# Editing a minibinder against Desulfofustis FliJ

The target is the flagellar protein FliJ from Desulfofustis.

Target sequence: MKPFSLDTVLNHRKRLLNLARGRFAEAQSEYNTVKLQVEQCVAERSGLIDTLAERQRDGIDIDEHVRFANRIDLLKTELERLQRRLQKKHEIVLRERQHLLQKSKEHQVLERLKQRQDAQWRQYLERNEAKALDEVAIMANTRKYR

The starting design is a 64-residue minibinder with two helices joined by a loop.

Starting sequence: SIMEEFEAKVDEIADYAEALEEIPEEEDDSEEARELWRRIGELLKILNPLLDLMDEYERRQAAQ

The site spans two helical stretches of the target, Leu6 to Leu16 and Lys105 to Gln120, together with the loop residues Phe4 and Ser5. It mixes nonpolar side chains with polar and charged ones, including several arginines. Nothing here was assayed; all structures and effects on binding are a model's predictions.

Each design makes one edit to the incumbent, the best design up to that point, and is compared with it.

## A14L

A14L is predicted to bind better than the starting design. In the binder's first helix, Ala14 only grazes target Val109 and Leu110, whereas leucine packs against both and reaches Glu106. The larger nonpolar side chain probably fills space that alanine leaves open. Elsewhere, target Phe4 trades its contact with binder Lys45 for one with Trp37. This design becomes the incumbent.

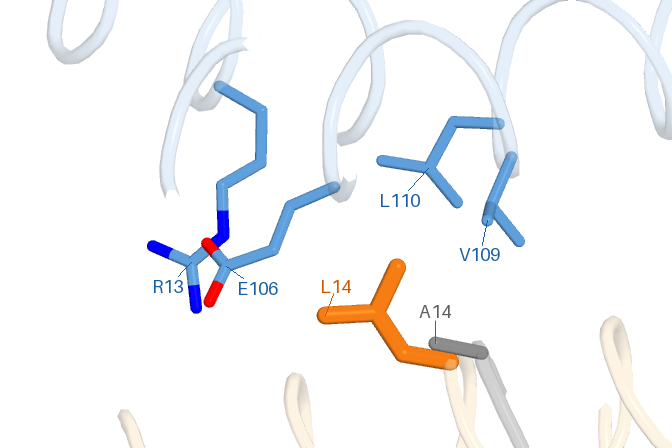
A14L is shown with the old side chain in gray, the new one in orange, and target Arg13, Glu106, Val109 and Leu110 in blue. Only one of the repeated predictions is pictured each time, with dashes for its possible hydrogen bonds; the description keeps to bonds found in a majority of the models.

## L47H

The L47H variant shows essentially unchanged predicted binding. Neither side chain at this position in the binder's second helix keeps a steady contact with the target. Binder Phe6 and Glu7 gain packing on target Val9 and His12, respectively. Meanwhile, binder Leu44 loses target Val9, Leu51 loses Thr8, and Asn48 loses its hydrogen bond to Ser5. These changes may offset one another, and Leu47 stays.

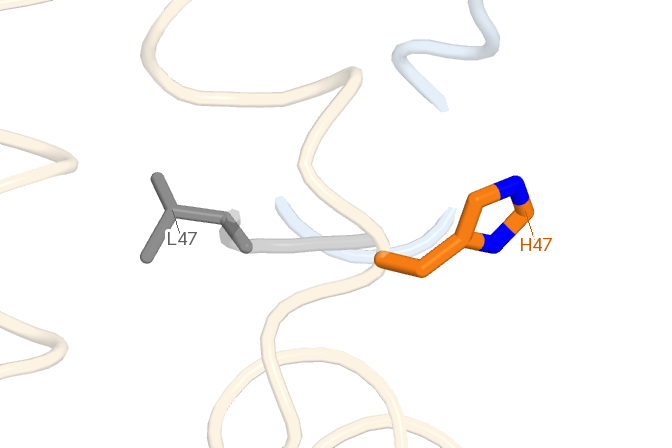
L47H is shown with the old binder laid onto the new pose and no target residue near enough to draw.

## D52V

Consider D52V, which is expected to leave binding about where it is. Asp52, in the binder's second helix, merely brushes target Thr8, and valine makes no lasting contact, so there seems to be little to lose. A salt bridge appears between binder Glu18 and target Lys105 without evident benefit. The incumbent stands.

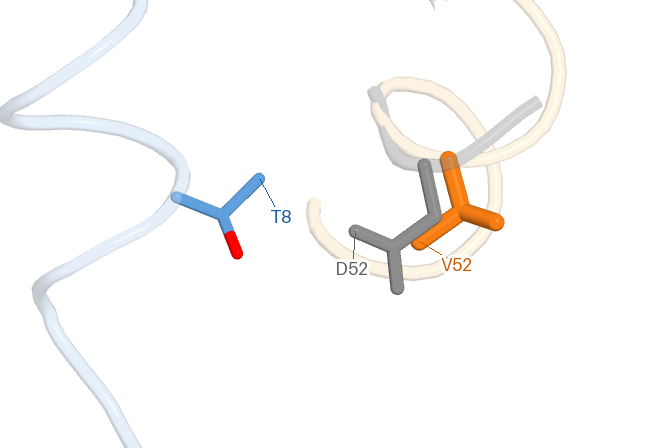
D52V is shown beside target Thr8.

## L44W

For L44W, predicted binding is greatly weakened relative to the incumbent. Leu44, in the binder's second helix, packs against target Phe4, Leu6 and Val9. Tryptophan keeps Phe4 and Val9 but meets Ser5 and Thr8 in place of Leu6. Binder Asn48 loses its hydrogen bond to the target's Ser5 backbone, and binder Leu51 loses Val9 and His12. The bulky ring probably disturbs the fit of neighboring helical turns, and the edit is dropped.

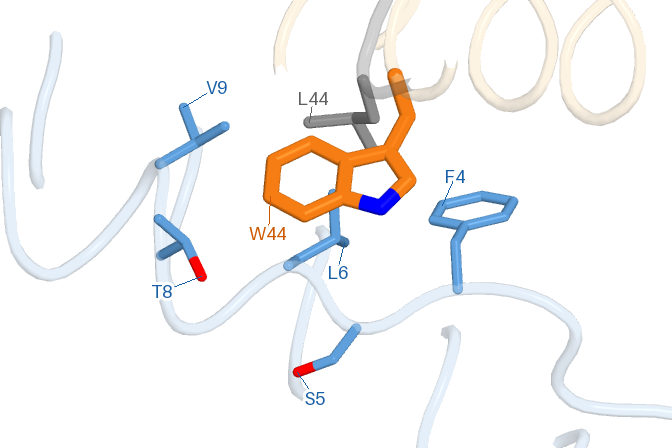
L44W is shown with target Phe4, Ser5, Leu6, Thr8 and Val9.

## P24K

With P24K, the prediction is weaker binding. This binder loop residue hydrogen-bonds to target Arg116 through its backbone both before and after the edit, and binder Glu58 gains a salt bridge to target Arg15. The contacts do not explain the decline. Proline may help by stiffening the loop, or an added positive charge may suit this arginine-rich region poorly. Pro24 is retained.

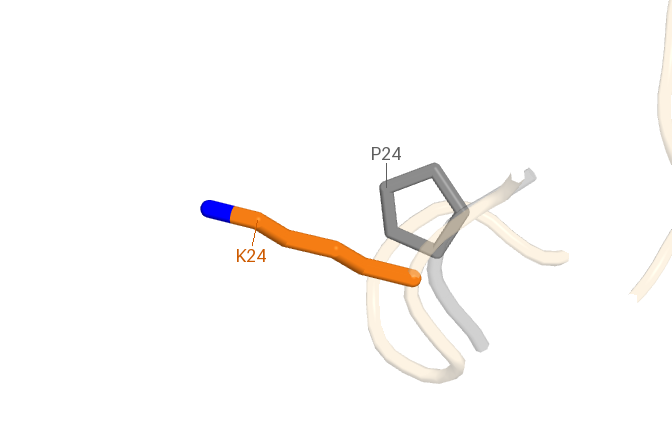
P24K is shown with no target residue close enough to draw.

## N48T

The N48T variant shows sharply reduced binding in the model. From the binder's second helix, Asn48 hydrogen-bonds to the backbone of target Ser5, while threonine holds no steady contact. Its shorter, branched side chain probably cannot place a polar group where the amide sits. A salt bridge from binder Glu18 to target Lys105 does not compensate, and the incumbent keeps Asn48.

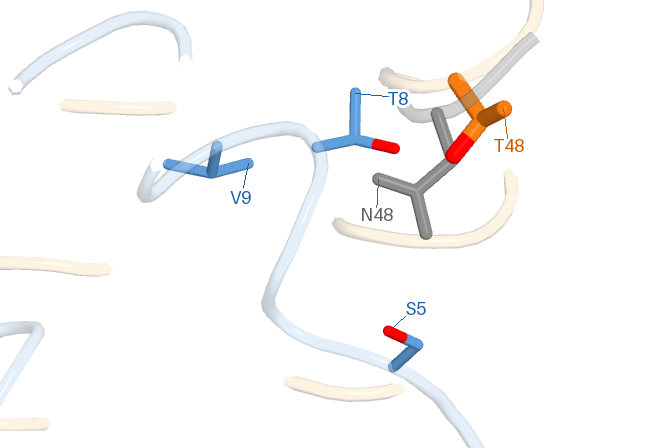
N48T is shown with target Ser5, Thr8 and Val9.

## W37E

W37E is expected to worsen binding severely. Trp37, in the binder's second helix, packs against target Phe4, Leu113, Arg116 and Gln117, linking both parts of the site. With glutamate, the complex cannot be modelled confidently, so its contacts are unknown. A small charged group is likely a poor substitute for the broad aromatic surface, even near an arginine. The edit is discarded.

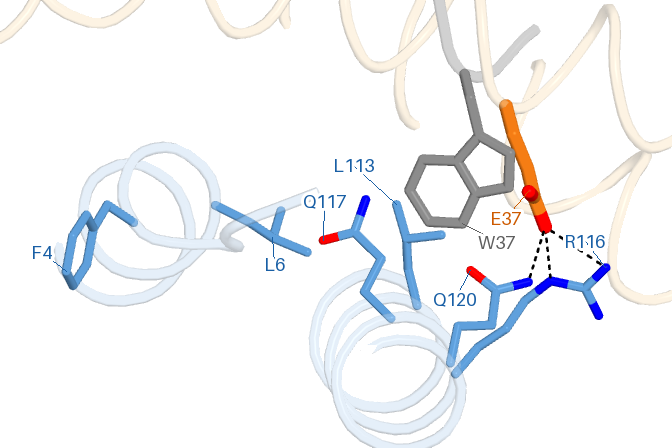
W37E is shown with target Phe4, Leu6, Leu113, Arg116, Gln117 and Gln120.

## D55Y

For D55Y, computed binding is about level with the incumbent. Asp55, late in the binder's second helix, forms a salt bridge with target Arg15, and tyrosine packs against that arginine instead. Binder Glu58 takes up a salt bridge to Arg15, while binder Trp37 loses target Phe4. The exchange appears roughly even and is not carried forward.

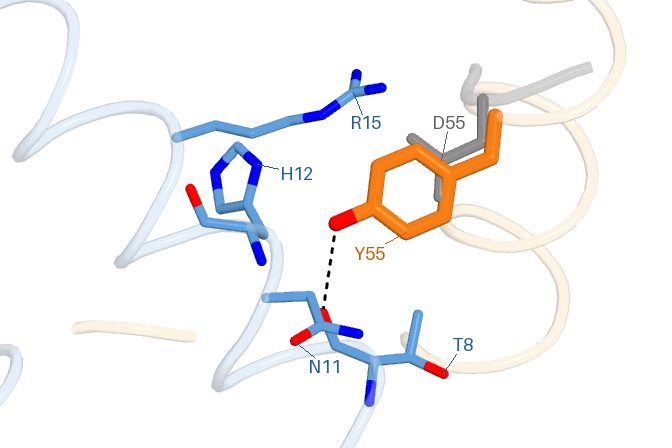
D55Y is shown with target Thr8, Asn11, His12 and Arg15.

## D55W

D55W makes no appreciable difference to predicted binding. Tryptophan gives up the salt bridge and makes only glancing contact with target Arg15, with no replacement elsewhere. Taken with the tyrosine result, this suggests that the Asp55 salt bridge contributes little, perhaps because it lies at the edge of the site, where water competes. The incumbent is unchanged.

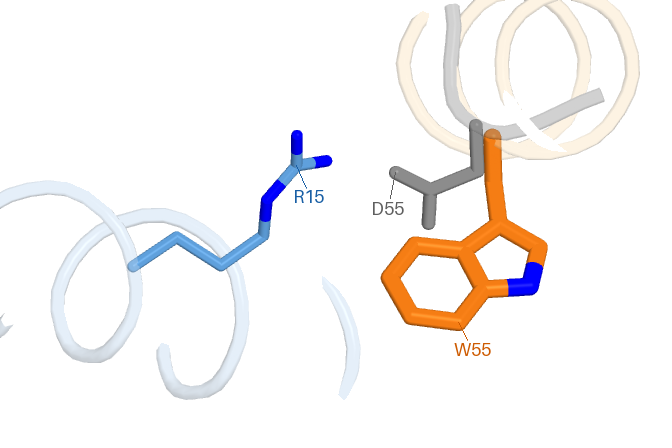
D55W is shown beside target Arg15.

## D28E

The D28E variant shows much the same modelled binding as the incumbent. In the binder's loop, either acid forms a salt bridge with target Arg116 and packs against Gln120. The longer glutamate loses the hydrogen bond to Gln120, and the backbone of binder Pro24 loses its bond to Arg116. Binder Glu18 gains a salt bridge to target Lys105. Preserving the charge may be sufficient here, and Asp28 stays.

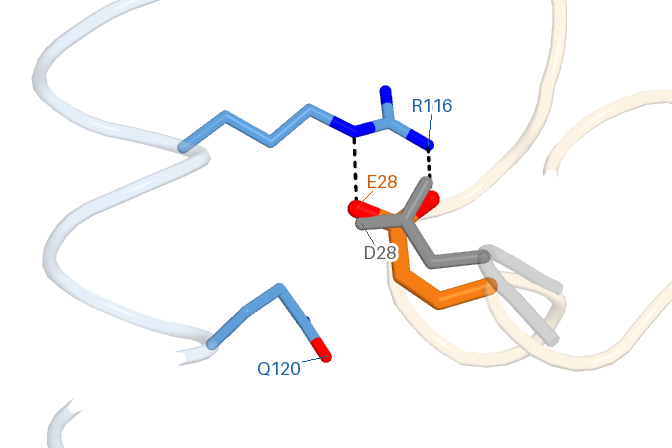
D28E is shown with target Arg116 and Gln120.

## A17L

Consider A17L, which is predicted to bind far more weakly. Ala17, in the binder's first helix, packs against target Leu113, and leucine leaves the model without a reliable pose. Although it lies about one turn from position 14, this position probably has no spare room for a larger side chain. The edit is dropped.

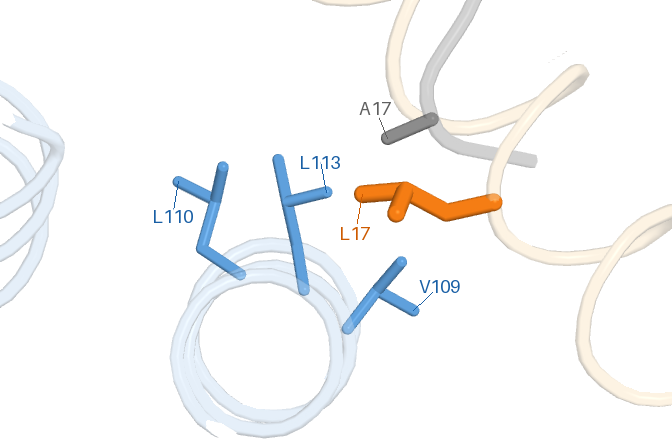
A17L is shown with target Val109, Leu110 and Leu113.

## L51K

For L51K, predicted binding is improved relative to the incumbent. Leu51, in the binder's second helix, packs against target Thr8, Val9 and His12, while lysine retains only Thr8. Binder Glu7 gains packing on His12, target Phe4 switches from binder Trp37 back to Lys45, and binder Leu44 loses Val9. These contacts offer no clear reason for the gain. Lysine may suit a partly exposed position, packing through its carbon chain while its charge stays in water. The new incumbent carries A14L and L51K.

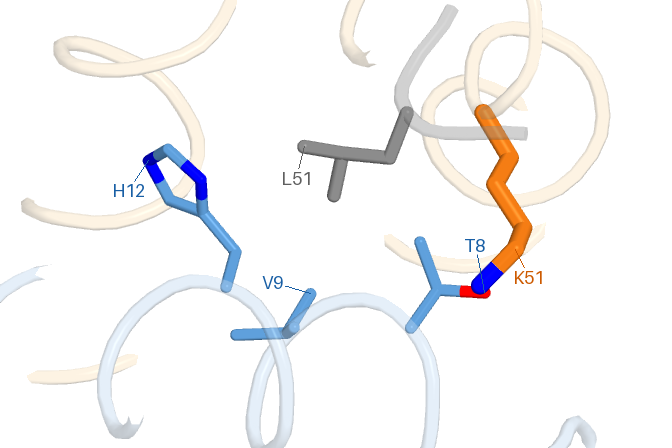
L51K is shown with target Thr8, Val9 and His12.

## A17R

With A17R, the prediction is much weaker binding. The binder's alanine packs against target Leu113, and no trustworthy pose emerges with arginine. Since both a nonpolar and a charged replacement fare badly, size is the likely shared problem, although a positive charge near the target's arginines could add to it. Ala17 is retained.

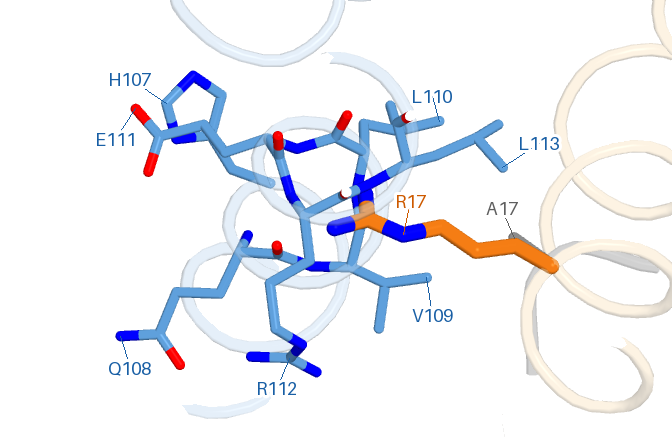
The A17R variant is laid onto the earlier design's pose, with target residues His107 through Leu113.

## L47H with Lys51 present

The L47H variant, made from the current incumbent, shows reduced predicted binding. Binder Leu47 now lightly touches target Thr8 and Val9, whereas histidine makes no steady contact and the pose shifts. Binder Leu44 loses target Leu6, and target Phe4 meets binder Trp37 and Ile40 in place of Lys45. The same edit is neutral with Leu51 present, so Leu47 may matter more for seating the helix once that neighboring leucine is gone. The edit is not kept.

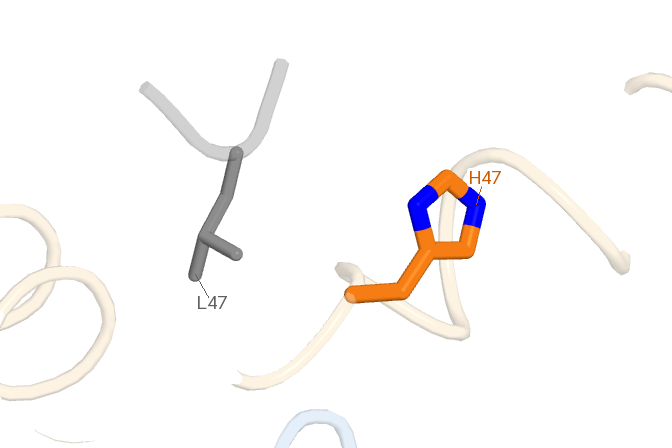
L47H is shown with the old binder overlaid on the new pose and no target residue within drawing range.

## L44N

L44N is expected to leave binding roughly unchanged. Binder Leu44 here packs against target Phe4 and Leu6. Asparagine keeps Phe4, gives up Leu6 and adds a hydrogen bond to the Ser5 backbone. Phe4 also gains binder Trp37 and Ile40 while losing Lys45. The hydrogen bond may offset the lost packing. Alongside L44W, made on an earlier incumbent, this suggests that bulk is less tolerable here than polarity. Leu44 stays.

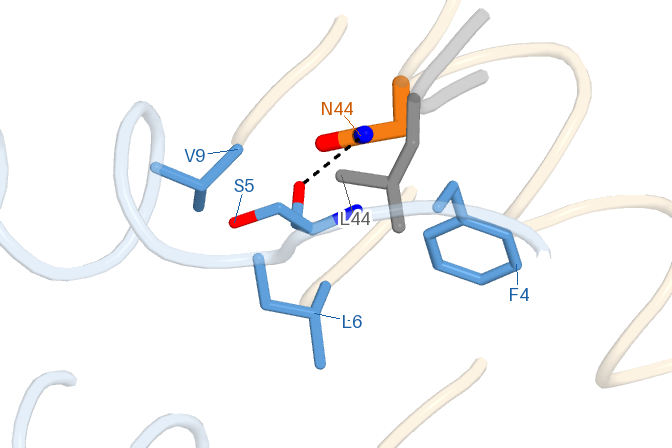
L44N is shown with target Phe4, Ser5, Leu6 and Val9.

## S30Q

For S30Q, modelled binding is on a par with the incumbent. Neither serine nor glutamine at this binder loop position holds a contact with the target. Exchanging neutral polar side chains away from the interface plausibly matters little, and the edit is not adopted.

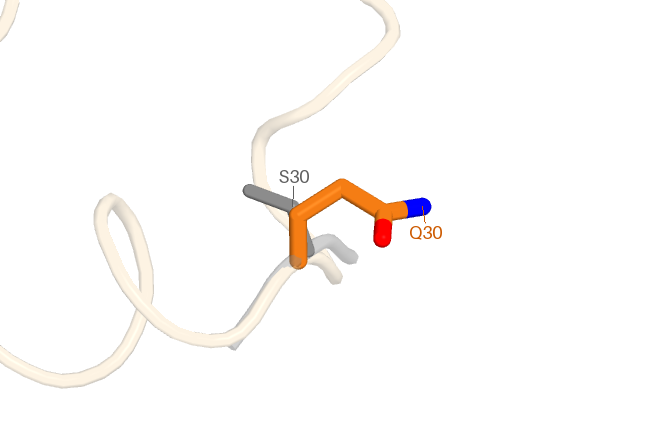
S30Q is shown with no target residue close enough to draw.

## E5A

E5A makes no real difference to predicted binding. Early in the binder's first helix, neither glutamate nor alanine engages the target steadily. Both favor helices, and the charge appears dispensable. The incumbent stands.

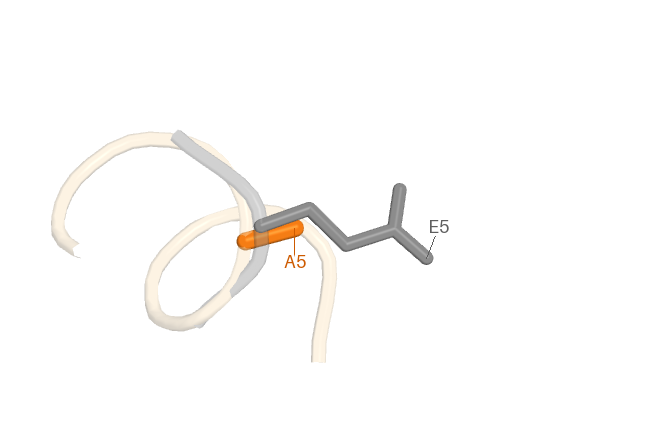
E5A is shown with no target residue within drawing range.

## E7K

The E7K variant shows about the same computed binding as the incumbent. Glu7, in the binder's first helix, packs against and hydrogen-bonds to target His12 and forms a salt bridge with Arg13. Lysine only skims Arg13, while binder Phe6 gains packing on target Thr8. The contacts do not explain why reversing the charge costs so little, though binder Asp11 still pairs with Arg13. Glu7 is retained.

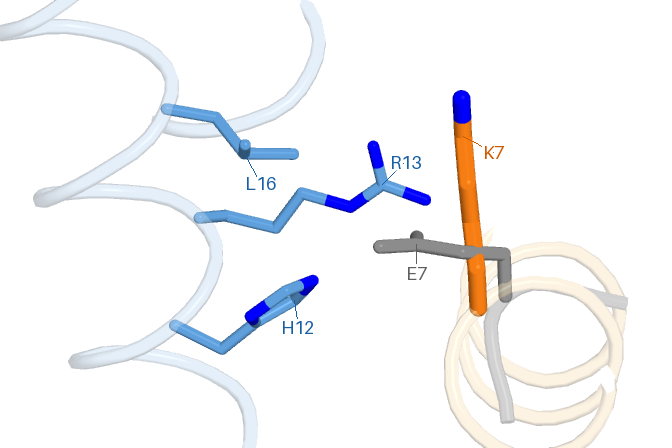
E7K is shown with target His12, Arg13 and Leu16.

## E58Q

Consider E58Q, which is predicted to have little effect on binding. Near the end of the binder's second helix, Glu58 hydrogen-bonds to target His12. Glutamine loses that bond and makes only a faint contact with target Arg15. This peripheral hydrogen bond seems to add little, and the edit is not carried forward.

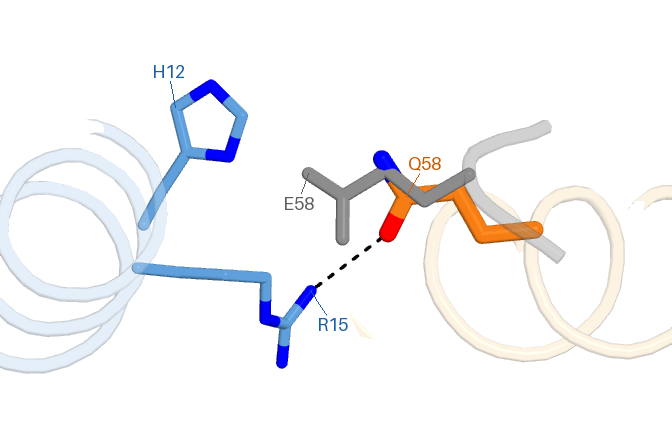
E58Q is shown with target His12 and Arg15.

## The final design

The best design overall carries A14L and L51K. It is predicted to bind better than the starting design, and its interface is modelled with confidence.

Final sequence: SIMEEFEAKVDEILDYAEALEEIPEEEDDSEEARELWRRIGELLKILNPLKDLMDEYERRQAAQ

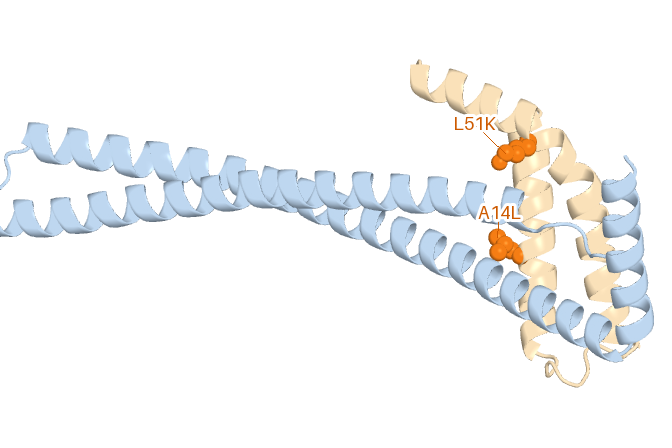
The final complex is shown with the target in pale blue, the binder in pale orange, and the side chains that differ from the start as orange spheres.

## What the predictions favor

The predictions favor closely fitted nonpolar side chains against the target's surface from Val109 to Leu113. On the binder, that means leucine at position 14, small alanine at 17, and the broad ring of Trp37, which also packs against target Arg116, Gln117 and Gln120. Larger residues at 17 and glutamate at 37 are best avoided.

Near target Phe4 and Ser5, the predictions favor Asn48 for its hydrogen bond to the target's backbone, which threonine fails to replace. Binder position 44 accepts leucine or asparagine, but tryptophan appears too bulky. Lysine is preferred to leucine at 51, and in that setting leucine is preferred to histidine at 47.

The binder's loop meets target Arg116 through backbone hydrogen bonds and an acid at position 28, where aspartate and glutamate both serve. Proline is favored over lysine at 24. The edits tried individually at binder positions 5, 7, 30, 52, 55 and 58 change predicted binding little, even when they remove a salt bridge. Overall, the predictions favor side chains sized to the target's nonpolar surface and a preserved bond to Ser5, with more freedom at the polar rim.